Engineer: The target is a GIY-YIG domain-containing protein from Caudoviricetes: MDSDSNAGVYVLRLEHGKWYVGYSADLAHRLDRHTRGGGAAGWTRTHKVLEVYAVVRGVGKDYEREATLSLMRQCGWENVRGAGWCCEYLAHPPKALRS
The starting nanobody, numbered sequentially along its chain, is: QVQLQESGGGLVQAGGSLKLSCTASGLTFKFYDMGWFRQIARKKREFVASIRALSGSTNYLDSVKGRFIISRDDAKNTLYLQMNSLKPEDTAVYYCAAVLGLYPELTEETFYYWGQGTQVTVSS

The two are predicted to dock like this:
């Protein structure tokens, strides 16, 4: 596994028991943006970033999706966004949680 | 749905060996940190060994170091525990456990998916 990759998946711990999972081809730039509050909109504007909880390098969007669903199962789907579930409001749990 | 299924338990004499297997389905196995826990009668379930996704780094309960070997085969979605030089104190139900490989510490509280367990009995 390429641990020196600048690409990967990150997990942010947010205010109010909320979480965000993201993928970036440029982790350093993306994480700097999140921790400085730049470009905040929607979920990370409403729930400010408290910390970068985890960074997993050398993985792709399939990992991002699995991580988002895993956190939704553990923490509640209402409390987690990422991997295409980026709207502040979700009327229903994602269908993927049923599998 | 995610399922973990242990096998390979049984009765063995002290000093003997057993190899446990855990087959996983419903998850992308290579992304998951895996572990073995055991439940000794009337005691709390305790950590035995873990193996990280991706890096393959392992960790062991001190009392089993040098006797037990954890391994994984990502192509077969299977986790293993080779148990050598077994002692009566190793008698327990052994559980396979899994969690997505993103957590810094791997404790009983960290692992999310659990198997049903397999009994290992070591007679003196």
């Amino acid at each position: 596994m390429d641990s020196d990759s600048n690409a990967g998946v990150y997990v942010l711990r947010l205010e109010h028991g909320k979480w965000y999972v993201g993928y970036s081809a440029d982790l350093a730039h993306r994480l700097d943006r999140h921790t400085r509050g730049g470009g905040a909109a929607g979920w990370t504007r409403t729930h400010k970033v408290l910390e970068v909880y985890a960074v997993v390098r050398g993985v792709g969007k399939d990992y991002e999706r699995e991580a988002t669903l895993s956190l939704m199962r553990q923490c509640g789907w209402e409390n987690v966004r990422g991997a295409g579930w980026c709207c502040e409001y979700l009327a229903h749990p994602p269908k993927a949680l049923r599998s | 749905q995610v399922q973990l299924q242990e096998s390979g338990g049984g009765l063995v004499q002290a000093g003997g060996s057993l190899k446990l297997s855990c087959t996983a389905s419903g998850l992308t196995f290579k992304f998951y940190d895996m572990g073995w826990f055991r439940q000794i009668a009337r005691k709390k379930r305790e950590f035995v060994a873990s193996i990280r996704a991706l890096s393959g780094s392992t960790n062991y309960l001190d009392s089993v170091k040098g006797r037990f070997i954890i391994s994984r085969d990502d192509a077969k979605n299977t986790l293993y525990l080779q148990m050598n030089s077994l002692k009566p104190e190793d008698t327990a139900v052994y559980y396979c456990a899994a969690v997505l490989g993103l957590y810094p510490e791997l404790t009983e509280e960290t692992f999310y998916y659990w198997g049903q367990g397999t009994q290992v009995t070591v007679s003196s």

Analyst: All structures and binding outcomes here are computed, and none is backed by experiment.

Engineer: Is binding up, down or flat after Y112K, in the binder's CDR3?

Analyst: Down, by prediction. Tyr112 lies against the target's Arg73 and Gln74, while the lysine variant has no reliable docked arrangement. Losing the ring and putting a positive charge beside an arginine could both contribute. The starting design remains the current lead.

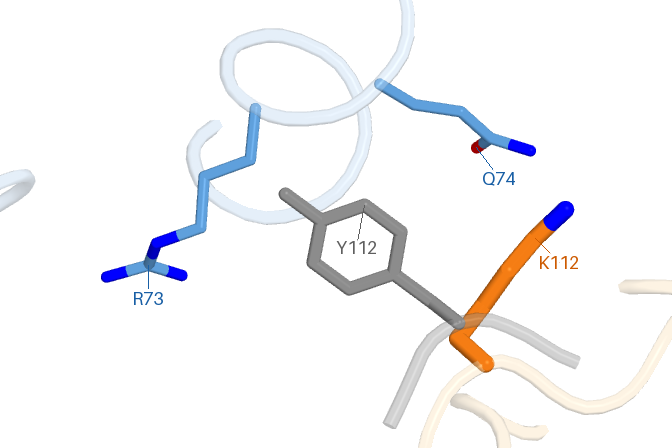
Y112K beside the target's Arg73 and Gln74, with the old side chain gray, the new one orange and target residues blue. The close-ups each come from a single predicted structure, whose polar contacts are dashed; a bond that most other predictions lack is treated as absent in the text.

Engineer: Does the Y112F variant bind less or more avidly than the current lead?

Analyst: More avidly, as modelled, so it becomes the current lead. Phenylalanine keeps the packing against the target's Arg73 and Gln74, suggesting that the ring is useful and the hydroxyl dispensable. Elsewhere, the binder's Thr28 gains packing against target Glu66, while its Leu100 loses that contact.

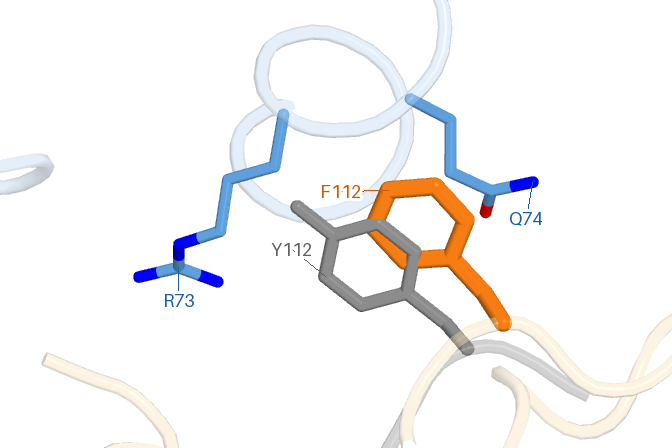
Y112F with the target's Arg73 and Gln74.

Engineer: What is your verdict on L27E, in CDR1: help, hindrance or neither?

Analyst: A predicted hindrance. Leu27 only grazes the target's Glu66, and glutamate makes no lasting contact. The binder's Thr28 loses its backbone hydrogen bond to Glu66 and its Leu102 leaves target Ala54, though its Leu100 regains Glu66. A negative charge may be unwelcome near this acidic patch.

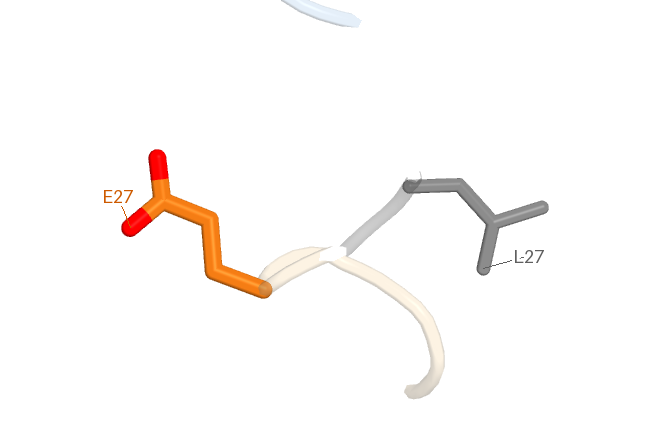
L27E, with the old binder laid onto the new pose and no target residue close enough to draw.

Engineer: Which way does binding move with F112V?

Analyst: It is predicted to go down. Valine still touches the target's Gln74 but no longer reaches Arg73, and the binder's Thr28 loses its hydrogen bonds and packing with target Glu66. A small hydrophobic group seems a poor substitute for the ring, so Phe112 stays.

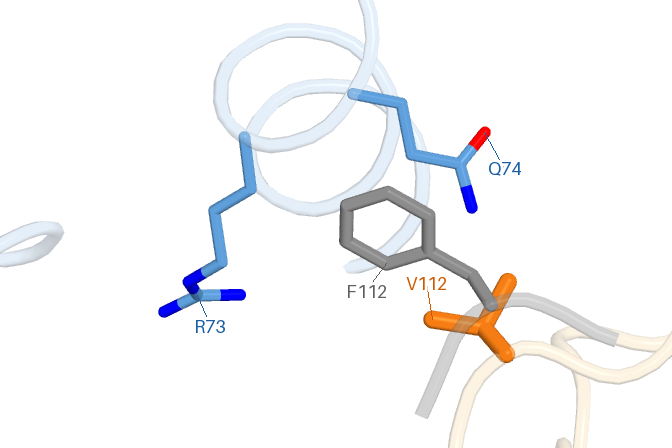
F112V with the target's Arg73 and Gln74.

Engineer: Is the Y32L variant, in CDR1, a less or more avid binder?

Analyst: Far less avid, the prediction says. Tyr32 both hydrogen-bonds to the target's Glu66 and rests against it, and with leucine no dependable complex emerges. Leucine has neither a ring nor a donor for the carboxylate, and either loss could matter.

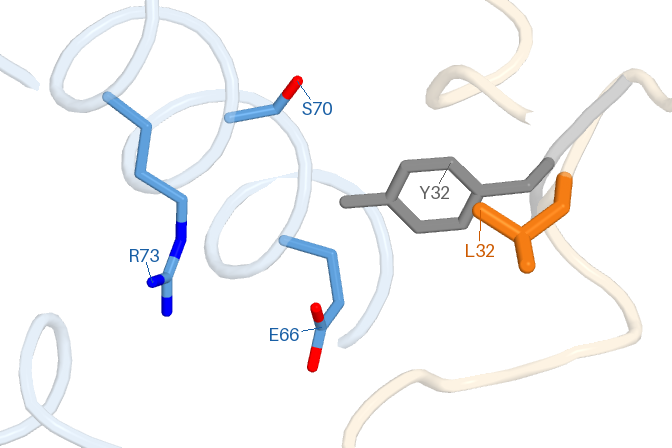
Y32L with the target's Glu66, Ser70 and Arg73.

Engineer: Does V99S, in CDR3, help, hinder or do neither?

Analyst: It hinders predicted binding severely. The binder's Val99 only brushes the target's Gln74, yet the serine variant has no convincing placement. So slight a contact doesn't explain the loss; valine may support the shape of the loop.

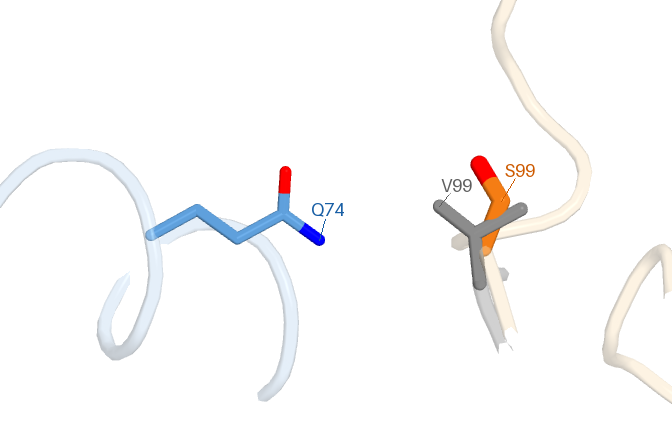
V99S with the target's Gln74.

Engineer: Up, down or flat after K30R, in CDR1?

Analyst: Essentially flat in the prediction. Lys30 hardly meets the target's Asp62, whereas arginine forms a salt bridge with it. An exposed charge pair may gain little over contact with water. The current lead keeps lysine.

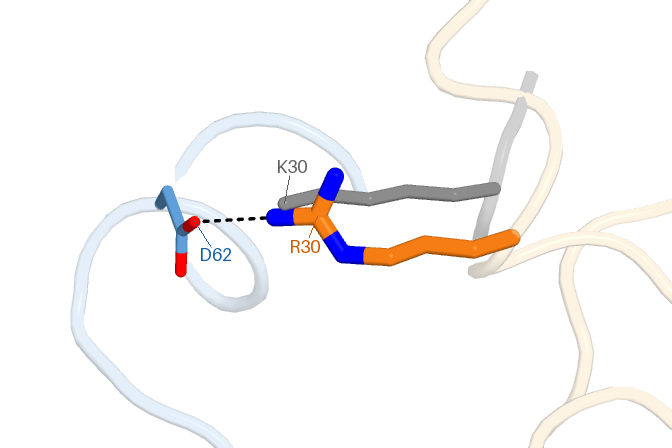
K30R with the target's Asp62.

Engineer: Does L27N bind less or more avidly than the current lead?

Analyst: About equally, as computed, and Leu27 stays. Asparagine gives up leucine's faint contact with the target's Glu66, and the binder's Thr28 loses its backbone hydrogen bond there. That bond also disappears with L27E, so its loss alone probably doesn't explain that setback; charge is the likelier difference.

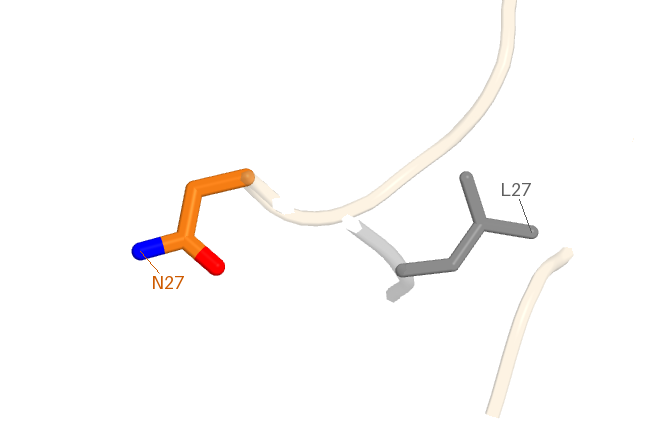
L27N, with the old binder laid onto the new pose and no target residue near enough to show.

Engineer: What is your verdict on L100N, in CDR3?

Analyst: A major hindrance to predicted binding. Leu100 nestles against Tyr63, Ala67 and Ser70 on a target helix, and asparagine leaves the binder without a credible pose. The two side chains are similar in size, which suggests that this surface needs a nonpolar partner.

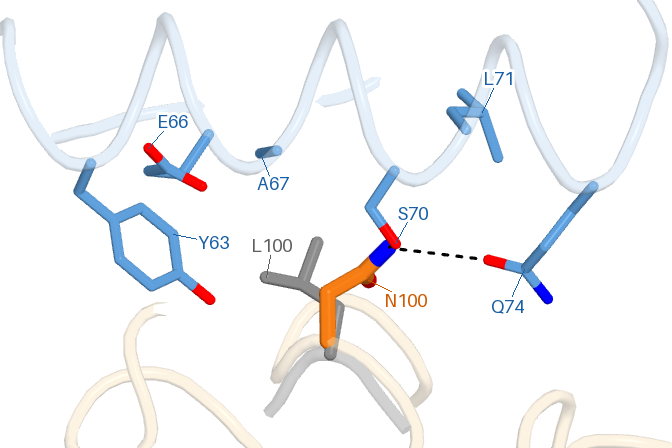
L100N with the target's Tyr63, Glu66, Ala67, Ser70, Leu71 and Gln74.

Engineer: Where does binding go after F31V, in CDR1?

Analyst: Sharply down, by prediction. Phe31 spreads across the target's Asp62, Tyr63 and Glu66, while the valine variant cannot be placed reliably. Valine is hydrophobic too, but probably too short to cover that stretch of helix.

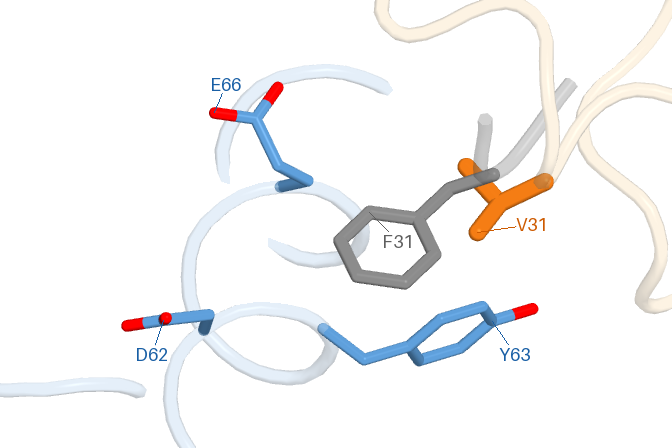
F31V with the target's Asp62, Tyr63 and Glu66.

Engineer: Less or more avid with L102M, in CDR3?

Analyst: More avid, as modelled, and this variant becomes the current lead. Methionine sits against the same target strand residues as leucine, Tyr53 and Ala54. The contacts don't explain the gain, though a flexible, unbranched chain may fit that surface more closely.

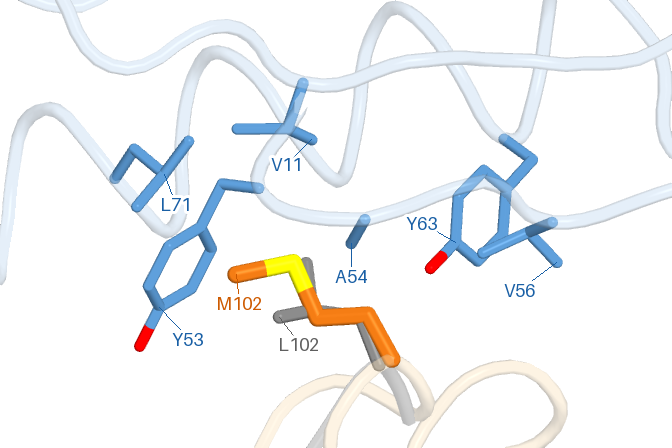
L102M with the target's Val11, Tyr53, Ala54, Val56, Tyr63 and Leu71.

Engineer: Is G26W, in CDR1, a help, a hindrance or neither?

Analyst: Neither, really, in the prediction. Gly26 just skims the target's Arg73. Tryptophan makes a backbone hydrogen bond to it and leans on target Ser99, but the binder's Tyr103 loses its packing with target Tyr53. The gains and loss may cancel, and glycine stays.

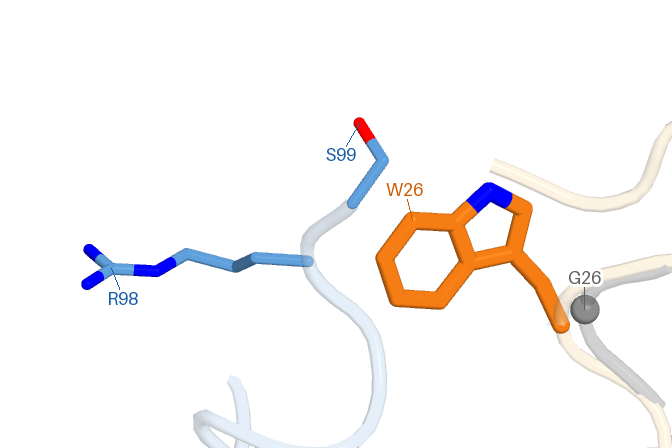
G26W with the target's Arg98 and Ser99.

Engineer: Is binding up, down or flat with T28V, also in CDR1?

Analyst: Up, as computed, making this the current lead. Valine keeps threonine's backbone hydrogen bond and packing with the target's Glu66, but gives up the side-chain hydrogen bond. That bond apparently earns little, perhaps because a hydroxyl must shed water to form it, while a methyl group preserves the shape.

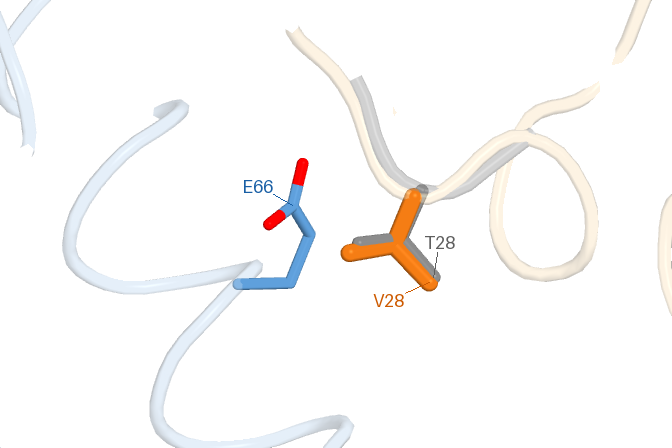
T28V with the target's Glu66.

Engineer: Does the F31P variant bind less or more avidly?

Analyst: Much less avidly, by prediction. Phe31's packing across the target's Asp62, Tyr63 and Glu66 gives way to a complex too uncertain to interpret. Like valine, proline lacks the broad aromatic face, and it may also distort CDR1.

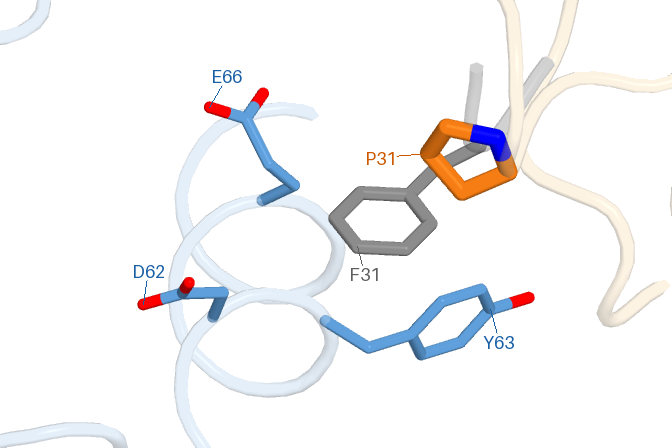
F31P with the target's Asp62, Tyr63 and Glu66.

Engineer: And your verdict on Y113K, in CDR3?

Analyst: Neither help nor hindrance to predicted binding. Tyr113 hydrogen-bonds to the target's Arg73, and lysine holds no persistent contact. The bond seems expendable, and this position tolerates a charge that neighboring 112 does not. The current lead retains tyrosine.

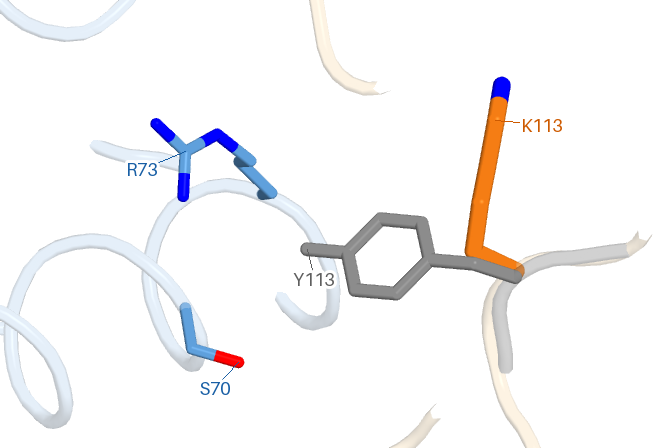
Y113K with the target's Ser70 and Arg73.

Engineer: Up, down or flat after G26I?

Analyst: Flat, as modelled, so it isn't carried forward. In place of glycine's glancing contact with the target's Arg73, isoleucine rests on target Ser99, while the binder's Gln1 loses its backbone hydrogen bond to that serine. As with tryptophan, added bulk seems only to trade one contact for another.

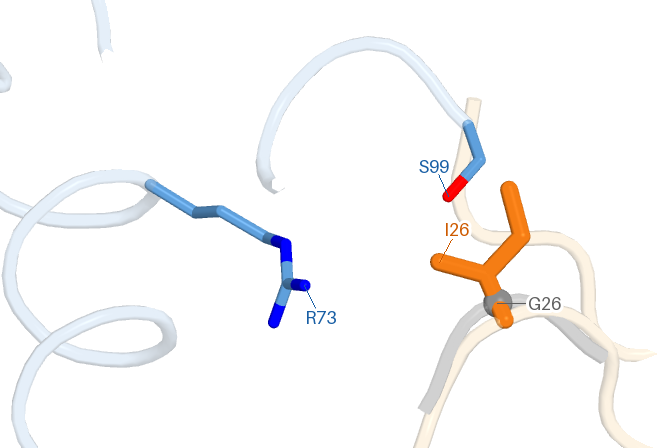
G26I with the target's Arg73 and Ser99.

Engineer: Is Y32W less or more avid than the current lead?

Analyst: Less avid, in the prediction. Tryptophan keeps tyrosine's hydrogen bond and packing with the target's Glu66 and also reaches Ser70. However, the binder's Leu100 loses Ser70, and its Val2 loses target Arg73. The larger ring may crowd its neighbors, though it costs less than leucine does.

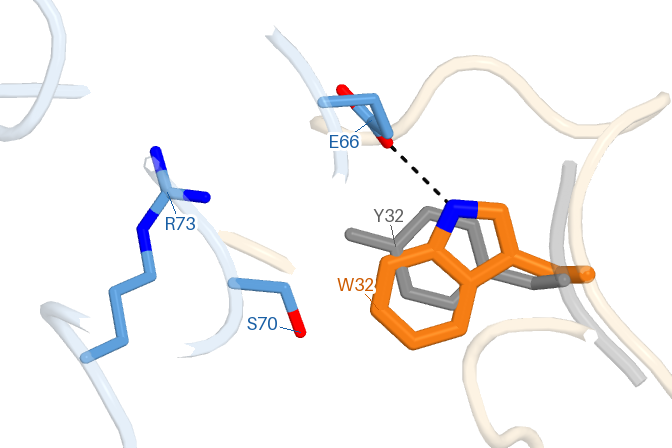
Y32W with the target's Glu66, Ser70 and Arg73.

Engineer: Does F31N help, hinder or do neither?

Analyst: It is predicted to hinder greatly. Of Phe31's target partners, asparagine keeps Tyr63 and loses Asp62 and Glu66. The binder's Gln1 and Val2 lose their holds on target Ser99 and Arg73, and Val28 loses its backbone bond to Glu66. The binder's Leu100 gains Glu66 and its Met102 gains target Ala67 and Leu71, without making up the difference. Phenylalanine's ring probably helps seat the whole binder.

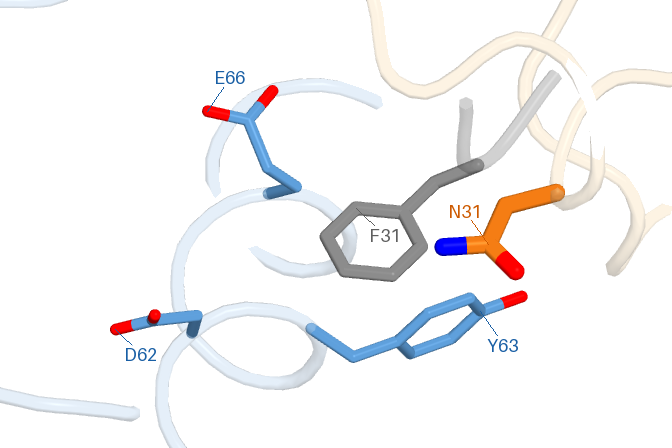
F31N with the target's Asp62, Tyr63 and Glu66.

Engineer: Which design is best overall?

Analyst: The one carrying Y112F, L102M and T28V. It is predicted to bind far better than the start, with moderate confidence in the modelled interface. Its sequence is: QVQLQESGGGLVQAGGSLKLSCTASGLVFKFYDMGWFRQIARKKREFVASIRALSGSTNYLDSVKGRFIISRDDAKNTLYLQMNSLKPEDTAVYYCAAVLGMYPELTEETFFYWGQGTQVTVSS

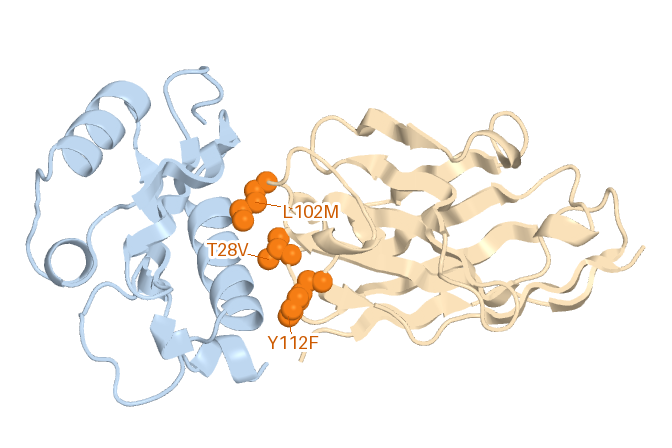
The whole final complex, with the target pale blue, the binder pale orange and side chains that differ from the start as orange spheres.

Engineer: What does this target want from a binder?

Analyst: The predictions favor well-fitted nonpolar and aromatic side chains along the target helix from Asp62 to Gln74. On the binder, that means Phe31 across target Asp62, Tyr63 and Glu66; Tyr32, a ring with a hydrogen-bond donor, at Glu66; and Leu100 against Tyr63, Ala67 and Ser70. The binder's Val99 also matters, possibly for loop shape.

They also favor valine at binder position 28 beside target Glu66, methionine at 102 against target Tyr53 and Ala54, and phenylalanine at 112, which in the final design rests on target Gln74.

They disfavor small or polar replacements at binder positions 31 and 100, serine at 99, leucine or tryptophan at 32, lysine or valine at 112, and a negative charge at 27. Extra contacts from 26 or 30 bring no clear predicted gain, and the hydrogen bond from 113 appears optional.